The target is a bacterial thioesterase domain-containing protein.

Target sequence: MNDTSVPEGFKPIKRLAAFMEMLGPIYVKTVGKSHIVALRIDEKHLNIAGIAHGGMLVTLADSALGINLSYHDEPPRRLVTVNLSTDFLQPAKLGDWIEAHVTVQRMGIHLAFASCNLMCGTKHVLRASGVFAVLQAGSTIPSKERFDG

Starting binder sequence: SESLEKIIDKIKRTAQAKRVLEDWKDKLTKEELIEMVQDILEALDDDGDDDDDVEEFKKFFKEHMHQLSKDELFNKAIAFLQKQIEKYLKKQ

Backbone model:
């Protein structure tokens, strides 16, 4: 049974890179320093077995990790994914509202570390742990490129 | 006392850090290696569990990072990370 509503406080991200646009709409809710990144599972997200594609879920987790790390401090920093470890815990189904909740362990000089849980309500869908390289030259994100611009 | 999930997270984060250092060693200057190891140690230290071994290694690293070669620092950091993985596995 599909639920098309968007929970309170979530706003669509308007400046998505082309790959993420294909998965969109993607939503964000900012609570303090945390950015909860979310989407509703639609038919385009399903694998042949009719559940959410594992690679799409990994993409959502990677994006949520990147956003939370990049915007951890002002001015926002550019990062690239270096290592991503994932565990697939429970399936996500058509109509599920998936939220990515990130914990930042370290926004460092060269490396950044964060973990992420993809949740549908209390259902744990995926767990991720990420290591990112912090880009040094020209590393800040201009206002016109920010996800919240 | 620690939940199983937190122990597993520590194992994964430590193993990821070790792999990143191994993969990047030959691409780094000594100063970049120092900074990356410091980033790793801070990431291991921060989750509400005061780990005396991490604090002890942070002190050792800070005291010796200018006197030891890049290869010596790398070998010490890798050995420490391996020891931490083994330690966390025993807690399970």
């Amino acid at each position: 049974m599909n639920d098309t509503s968007v929970p309170e406080g979530f706003k669509p991200i308007k400046r998505l890179a082309a790959f993420m646009e294909m998965l969109g709409p993607i939503y964000v809710k900012t609570v303090g320093k945390s950015h909860i990144v979310a989407l509703r599972i639609d038919e385009k997200h399903l694998n042949i077995a009719g559940i959410a594609h594992g690679g799409m879920l990994v993409t959502l987790a990677d994006s949520a990790l990147g956003i939370n790390l990049s915007y951890h401090d002002e001015p926002p920093r550019r990062l690239v994914t270096v290592n991503l470890s994932t565990d697939f815990l429970q399936p996500a189904k058509l109509g599920d509202w998936i939220e990515a909740h990130v914990t930042v362990q370290r926004m460092g000089i060269h490396l950044a570390f964060a973990s992420c849980n993809l949740m549908c309500g209390t259902k744990h869908v995926l767990r991720a742990s990420g290591v990112f390289a912090v880009l040094q030259a020209g590393s800040t994100i201009p206002s016109k490129e920010r996800f919240d611009g | 006392s620690e939940s199983l999930e937190k122990i597993i997270d520590k194992i994964k984060r430590t193993a990821q850090a070790k792999r990143v250092l191994e993969d990047w060693k030959d691409k780094l200057t000594k100063e970049e290696l120092i900074e990356m190891v410091q980033d790793i140690l801070e990431a291991l230290d921060d989750d509400g569990d005061d780990d005396d071994d991490v604090e002890e290694f942070k002190k050792f690293f800070k005291e010796h990072m200018h006197q030891l070669s890049k290869d010596e620092l790398f070998n010490k950091a890798i050995a420490f990370l391996q020891k931490q993985i083994e330690k966390y596995l025993k807690k399970q």

Nothing here is measured in an assay: all structures and effects on binding are computed predictions.

## Round 1: Positions 9 and 12

The binder takes two swaps in helix 1, D to E at position 9 and K to R at position 12. Predicted binding is weaker. E9 keeps the salt bridge to target R127 but loses the packing that D9 has there. R12 keeps the bridge to target D87 and adds contact with S85, S129 and the like-charged R127. Meanwhile, binder R13 and A17 lose touch with target F113, which may outweigh these gains. The starting design remains the incumbent, the best so far and the basis for the next round.

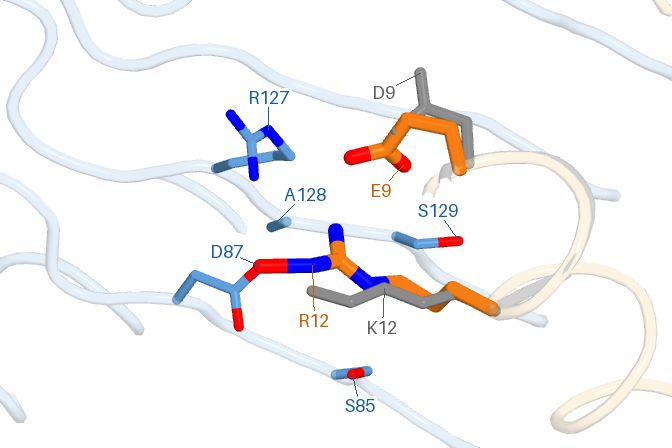
K to R at position 12 and D to E at position 9 near target S85, D87, R127 and S129, with the old binder overlaid on the new pose (old side chains gray, new ones orange, target residues blue). Here and below, any dashes link polar atoms that lie close in one sampled model; some don't hold up in repeat predictions, and the text doesn't count them.

## Round 2: Positions 16 and 43

Swapping Q to R at position 16 and A to V at position 43 is computed to be strongly unfavorable. In the incumbent, Q16 hydrogen-bonds to target N83 and S129, while A43 in helix 2 fits against target R106 and F113. The variant cannot be placed reliably on the target. A long, charged arginine may disrupt the glutamine's hydrogen bonds, though the valine could also contribute.

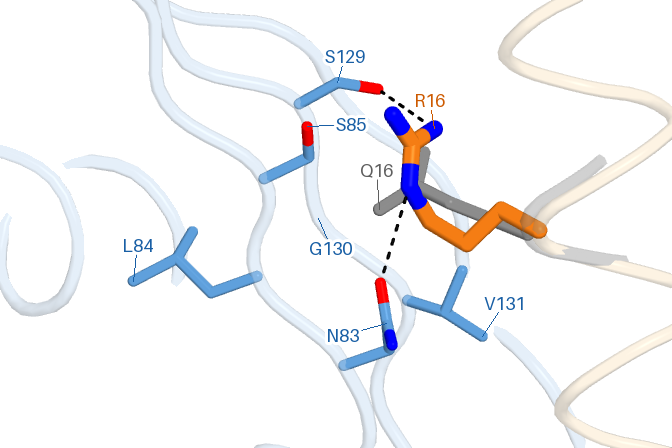
Q to R at position 16, beside target N83, S85, S129 and V131.

## Round 3: Positions 39 and 43

The swaps are D to R at position 39 and A to L at position 43. They are predicted to destabilize the complex severely. The incumbent's D39 forms a salt bridge with target R106 and accepts hydrogen bonds from the backbone of the target loop at I109, H110 and L111. Arginine reverses the charge and cannot accept those bonds, a plausible reason why no dependable pose emerges. The leucine's share cannot be separated.

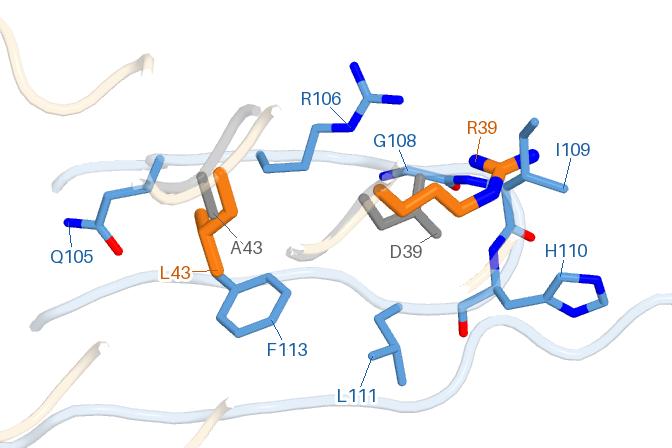
D to R at position 39 and A to L at position 43, overlaid on the incumbent's pose near target R106, I109, H110, L111 and F113.

## Round 4: Positions 40, 42 and 46

With I to V at position 40, E to M at position 42 and D to E at position 46, predicted binding is weaker. Binder I40 rests on target L111 and F113, which the shorter valine hardly reaches. M42 preserves contact with target R106, and E46 settles against target Q105, but binder R13 and A17 again lose target F113. Thinner packing around that aromatic ring is a likely cost.

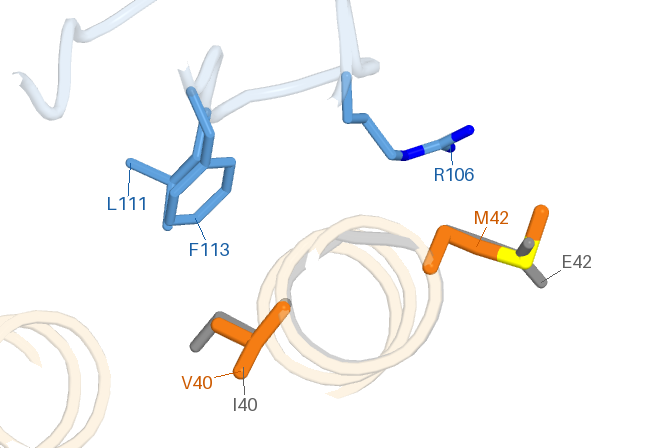
I to V at position 40 and E to M at position 42, with target R106, L111 and F113.

## Round 5: Positions 9, 12 and 13

This round combines D to E at position 9, K to R at position 12 and R to L at position 13. The set is predicted to be harmful. L13 retains the arginine's contact with target F113 but not with Q105, and binder A17 comes away from F113. E9 loses the bridge to target R127, while R12 pairs with target D87 and sits close to R127. Trading an attraction for a possible repulsion may explain part of the loss.

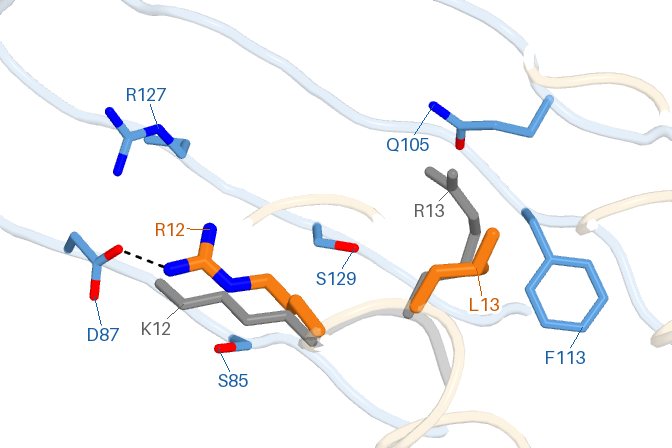
K to R at position 12 and R to L at position 13, near target D87, Q105, F113 and R127.

## Round 6: Positions 19, 20 and 36

The binder receives R to H at position 19, V to R at position 20 and M to Y at position 36. Predicted binding is much weaker, and the pose is uncertain. In the incumbent, R19 only grazes target N83, but V20 nestles among target V82, L111 and V131, and M36 also leans on L111. This hydrophobic patch probably accommodates a charge or a bulky ring poorly.

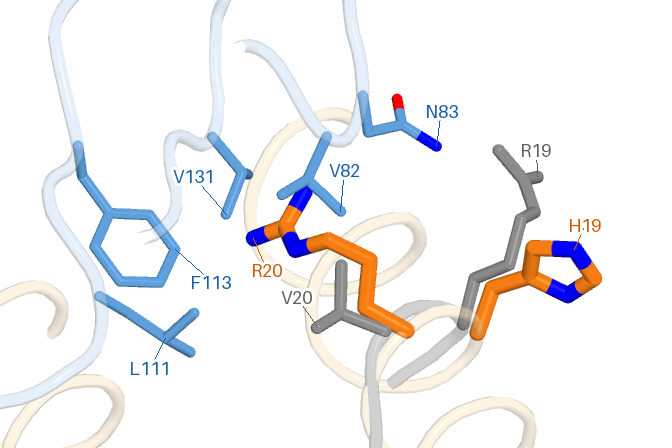
V to R at position 20 and R to H at position 19, overlaid on the incumbent's pose near target V82, N83, L111 and V131.

## Round 7: Positions 13 and 35

Together, R to Y at position 13 and E to Q at position 35 are computed to be unfavorable. The incumbent's R13 lies across target Q105 and F113, and its E35 touches target I109 and hydrogen-bonds to H110. A rigid ring may fit less well than flexible arginine, but without a trustworthy pose the cause stays open.

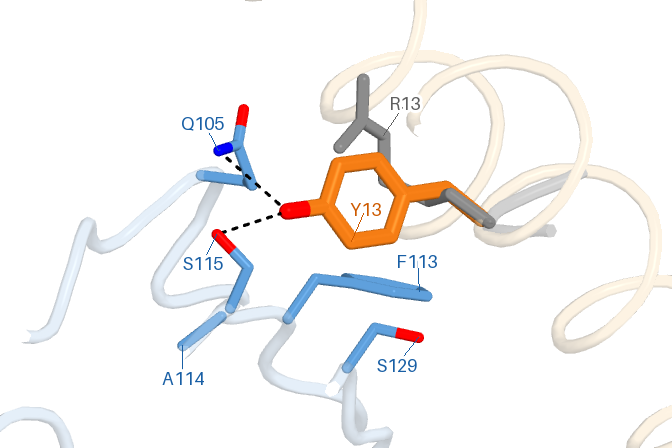
R to Y at position 13, near target Q105, F113 and S115.

## Round 8: Positions 9, 12 and 47

Here D to E at position 9 and K to R at position 12 are joined by D to G at position 47. The combination is predicted to destabilize the complex. Position 47, in a binder loop, has no lasting target contact before or after. R12 bridges to target D87 and touches S85 and S129, while binder E5 takes over the bridge to target R127, leaving E9 unpaired. Binder A17 once more loses target F113, perhaps a sign that helix 1 sits less snugly.

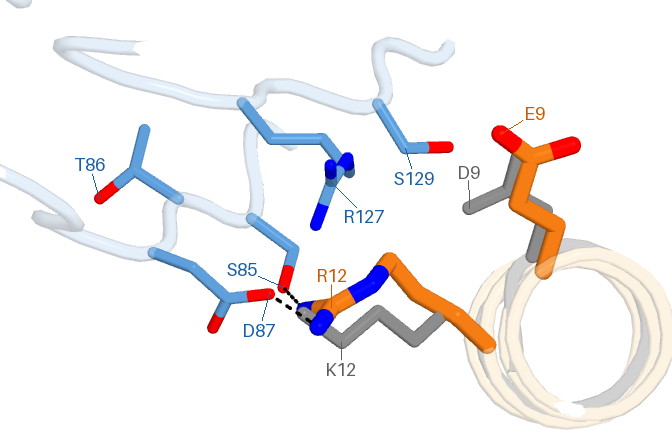
K to R at position 12 and D to E at position 9, near target S85, D87, R127 and S129.

## Round 9: Positions 4, 9 and 12

Now D to E at position 9 and K to R at position 12 are joined by L to K at position 4. Predicted binding is much stronger, and this variant becomes the incumbent. E9 retains both the packing and the salt bridge with target R127, and binder E5 also pairs with that arginine. R12 bridges to target D87, hydrogen-bonds to S85 and touches S129, although it lies near the positive R127. The contacts with target F113 survive.

Only the swap at position 4 separates this design from round 1, so it makes the difference in this background. Yet neither L4 nor K4 holds a target contact. The effect is presumably indirect, perhaps through the seating of helix 1.

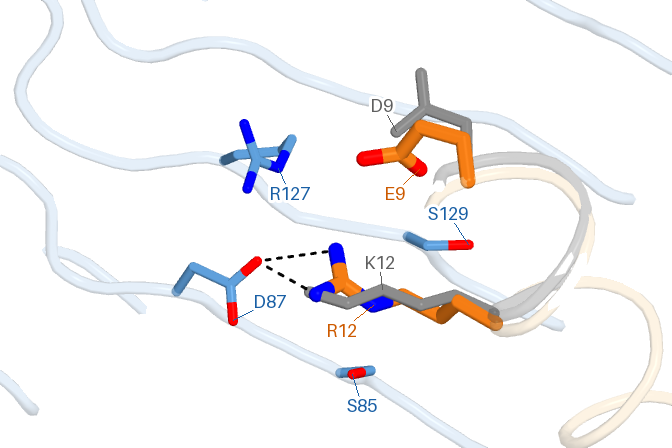
K to R at position 12 and D to E at position 9, with target S85, D87, R127 and S129.

## Round 10: Positions 42, 56 and 85

The new incumbent takes E to M at position 42, E to R at position 56 and I to V at position 85. These swaps are predicted to be very harmful. M42 touches target R106 as E42 does, and binder positions 56 and 85 have no persistent target contact. Binder A17 loses target F113, but the contacts do little to explain so large an effect.

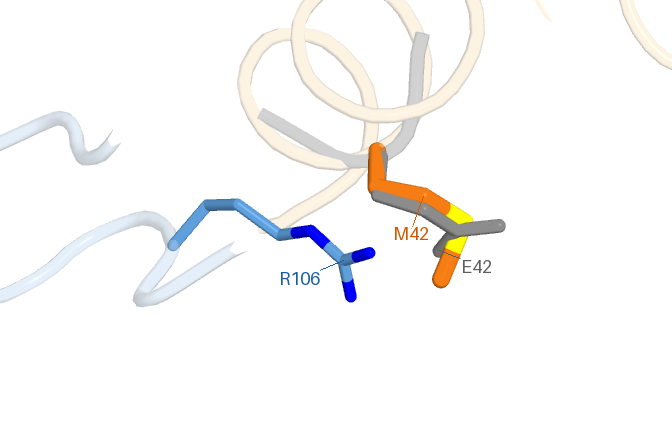
E to M at position 42, beside target R106.

## Round 11: Positions 20, 35 and 46

Swapping V to A at position 20, E to K at position 35 and D to L at position 46 is computed to be highly unfavorable. No reliable pose results, so the old contacts must guide the reasoning. Alanine would fill less of the target patch at V82, L111 and V131. Lysine reverses the charge beside target I109 and H110, and leucine replaces a polar neighbor of target Q105. Any of these could contribute.

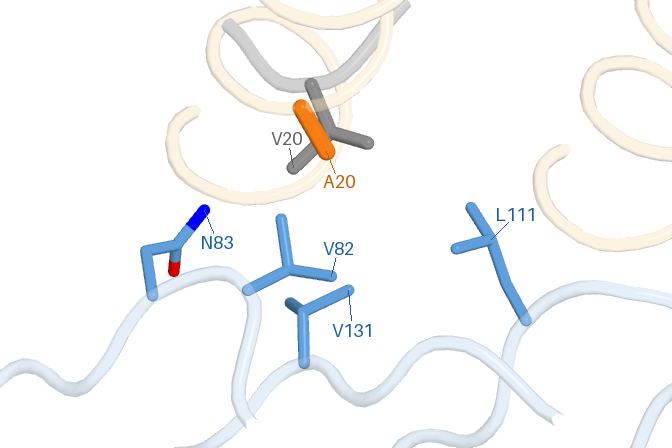
V to A at position 20, among target V82, N83, L111 and V131.

## Round 12: Positions 43 and 46

After A to L at position 43 and D to E at position 46, predicted binding is weaker. L43 still meets target R106 and F113, and E46 exchanges contact with target Q105 for a salt bridge to R106. The losses appear on helix 1, where E5 gives up its bridge to target R127, R12 its packing with target S85, and R13 its packing with target Q105. Added bulk may be nudging the neighboring helix out of place.

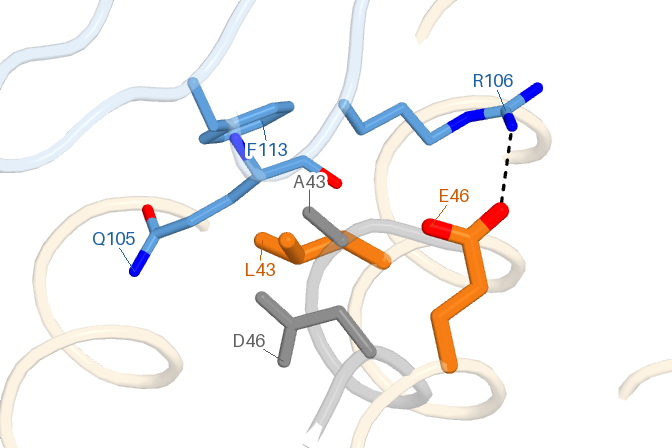
A to L at position 43 and D to E at position 46, with target Q105, R106 and F113.

## Round 13: Positions 51 and 70

The swaps are D to A at position 51 and K to Q at position 70. They are predicted to stabilize the complex, and both pass into the incumbent. These positions, in helices 3 and 4, make no sustained target contact in either form, so contacts do not explain the gain. Alanine favors helices more than aspartate does and might steady the fold, but neither swap is tested alone.

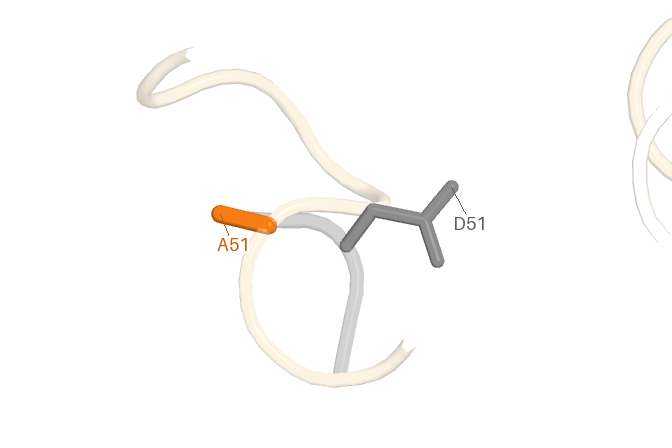
D to A at position 51, with no target residue near enough to be drawn.

## Round 14: Positions 35 and 36

With E to H at position 35 and M to E at position 36, predicted binding is far weaker. The incumbent's E35 lies against target I109 and H110, and its M36 covers target H110 and L111. The variant has no well-defined placement. Burying a carboxylate against leucine would be costly, although the histidine may matter too.

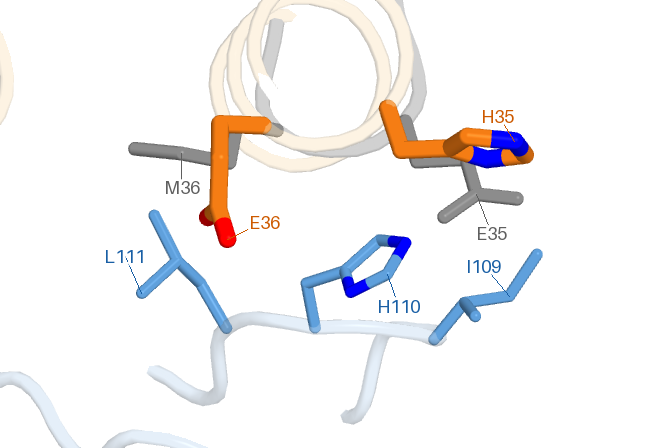
M to E at position 36 and E to H at position 35, beside target I109, H110 and L111.

## Round 15: Positions 40, 43 and 46

This round combines I to V at position 40, A to L at position 43 and D to E at position 46. The set is predicted to destabilize the complex greatly. V40 scarcely reaches target L111 and F113, L43 stays against target R106 and F113, and E46 only brushes target Q105. Binder R13 gains hydrogen bonds to target Q105 and the A114 backbone, but R12 loses packing with target S85 and S129. The new bonds apparently cannot offset a poorer fit, consistent with rounds 4 and 12.

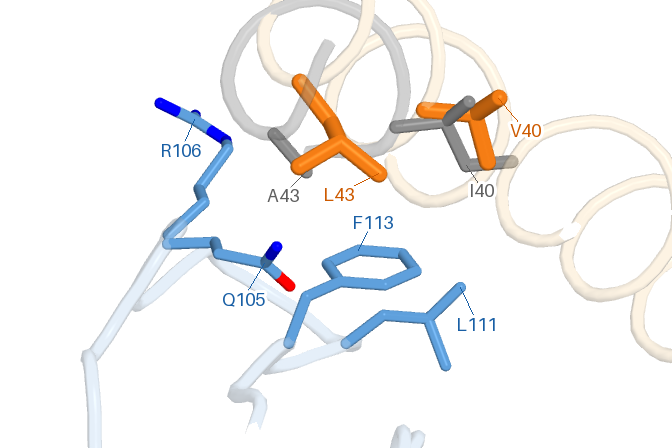
A to L at position 43 and I to V at position 40, with target Q105, R106, L111 and F113.

## Round 16: Positions 12, 16 and 28

The binder receives R to K at position 12, Q to S at position 16 and L to Q at position 28. The set is predicted to be harmless but brings no clear gain, so the incumbent stays. K12 preserves the bridge to target D87 and the hydrogen bond to S85. S16 still bonds to target N83 but loses S129 and V131, and position 28 remains off the interface. New packing may compensate: binder I8, E9 and W24 now meet target R127, S115 and L111, respectively.

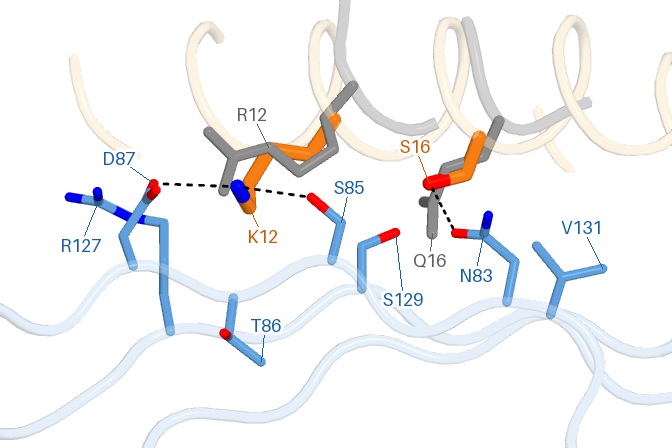
R to K at position 12 and Q to S at position 16, near target N83, S85, D87, R127 and S129.

## Round 17: Positions 8, 36 and 39

Swapping I to Y at position 8, M to L at position 36 and D to N at position 39 is computed to be strongly unfavorable, and the pose becomes unreliable. In the incumbent, I8 has no regular target partner, M36 covers target H110 and L111, and D39 grips the target loop and R106. Neutral asparagine cannot form the salt bridge and should hold the backbone less well. That reading agrees with round 3, though the other swaps may share the cost.

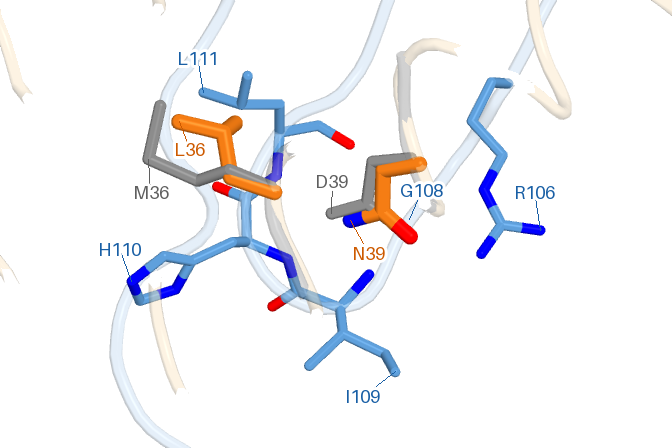
D to N at position 39 and M to L at position 36, overlaid on the incumbent's pose near target R106, G108, I109, H110 and L111.

## The final design

The best design is the incumbent from round 13, with much stronger predicted binding than the start and a confidently modelled interface. It carries L to K at position 4, D to E at position 9, K to R at position 12, D to A at position 51 and K to Q at position 70.

Final binder sequence: SESKEKIIEKIRRTAQAKRVLEDWKDKLTKEELIEMVQDILEALDDDGDDADDVEEFKKFFKEHMHQLSQDELFNKAIAFLQKQIEKYLKKQ

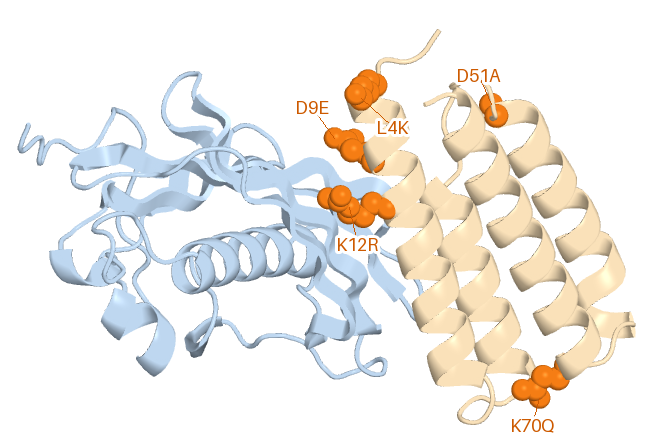
The whole final complex, with the target pale blue, the binder pale orange and side chains that differ from the start as orange spheres.

## What the target wants

The predictions favor a binder whose first two helices cover the hydrophobic surface at target V82, L111, F113 and V131 with closely sized side chains: alanine at positions 17 and 43, valine at 20, methionine at 36 and isoleucine at 40. Beside this patch, they favor aspartate at binder position 39, engaging both target R106 and the loop backbone from I109 to L111, with glutamate at 35 against the same loop.

Along the target's polar strands, the preferred binder has arginine or lysine at position 12 for target D87, acidic residues at 5 and 9 near target R127, and arginine at 13 against target Q105. Position 16 suits a neutral hydrogen-bonding side chain, glutamine or possibly serine, facing target N83.

The predictions disfavor designs that put a charge at binder position 16, 20 or 36, remove the charge at 39, shrink 20 or 40, or enlarge 43. Because these swaps all come in combinations, each preference is an inference. Positions away from the interface also matter, as the lysine at binder position 4 shows, so even a swap with no target contact can change predicted binding.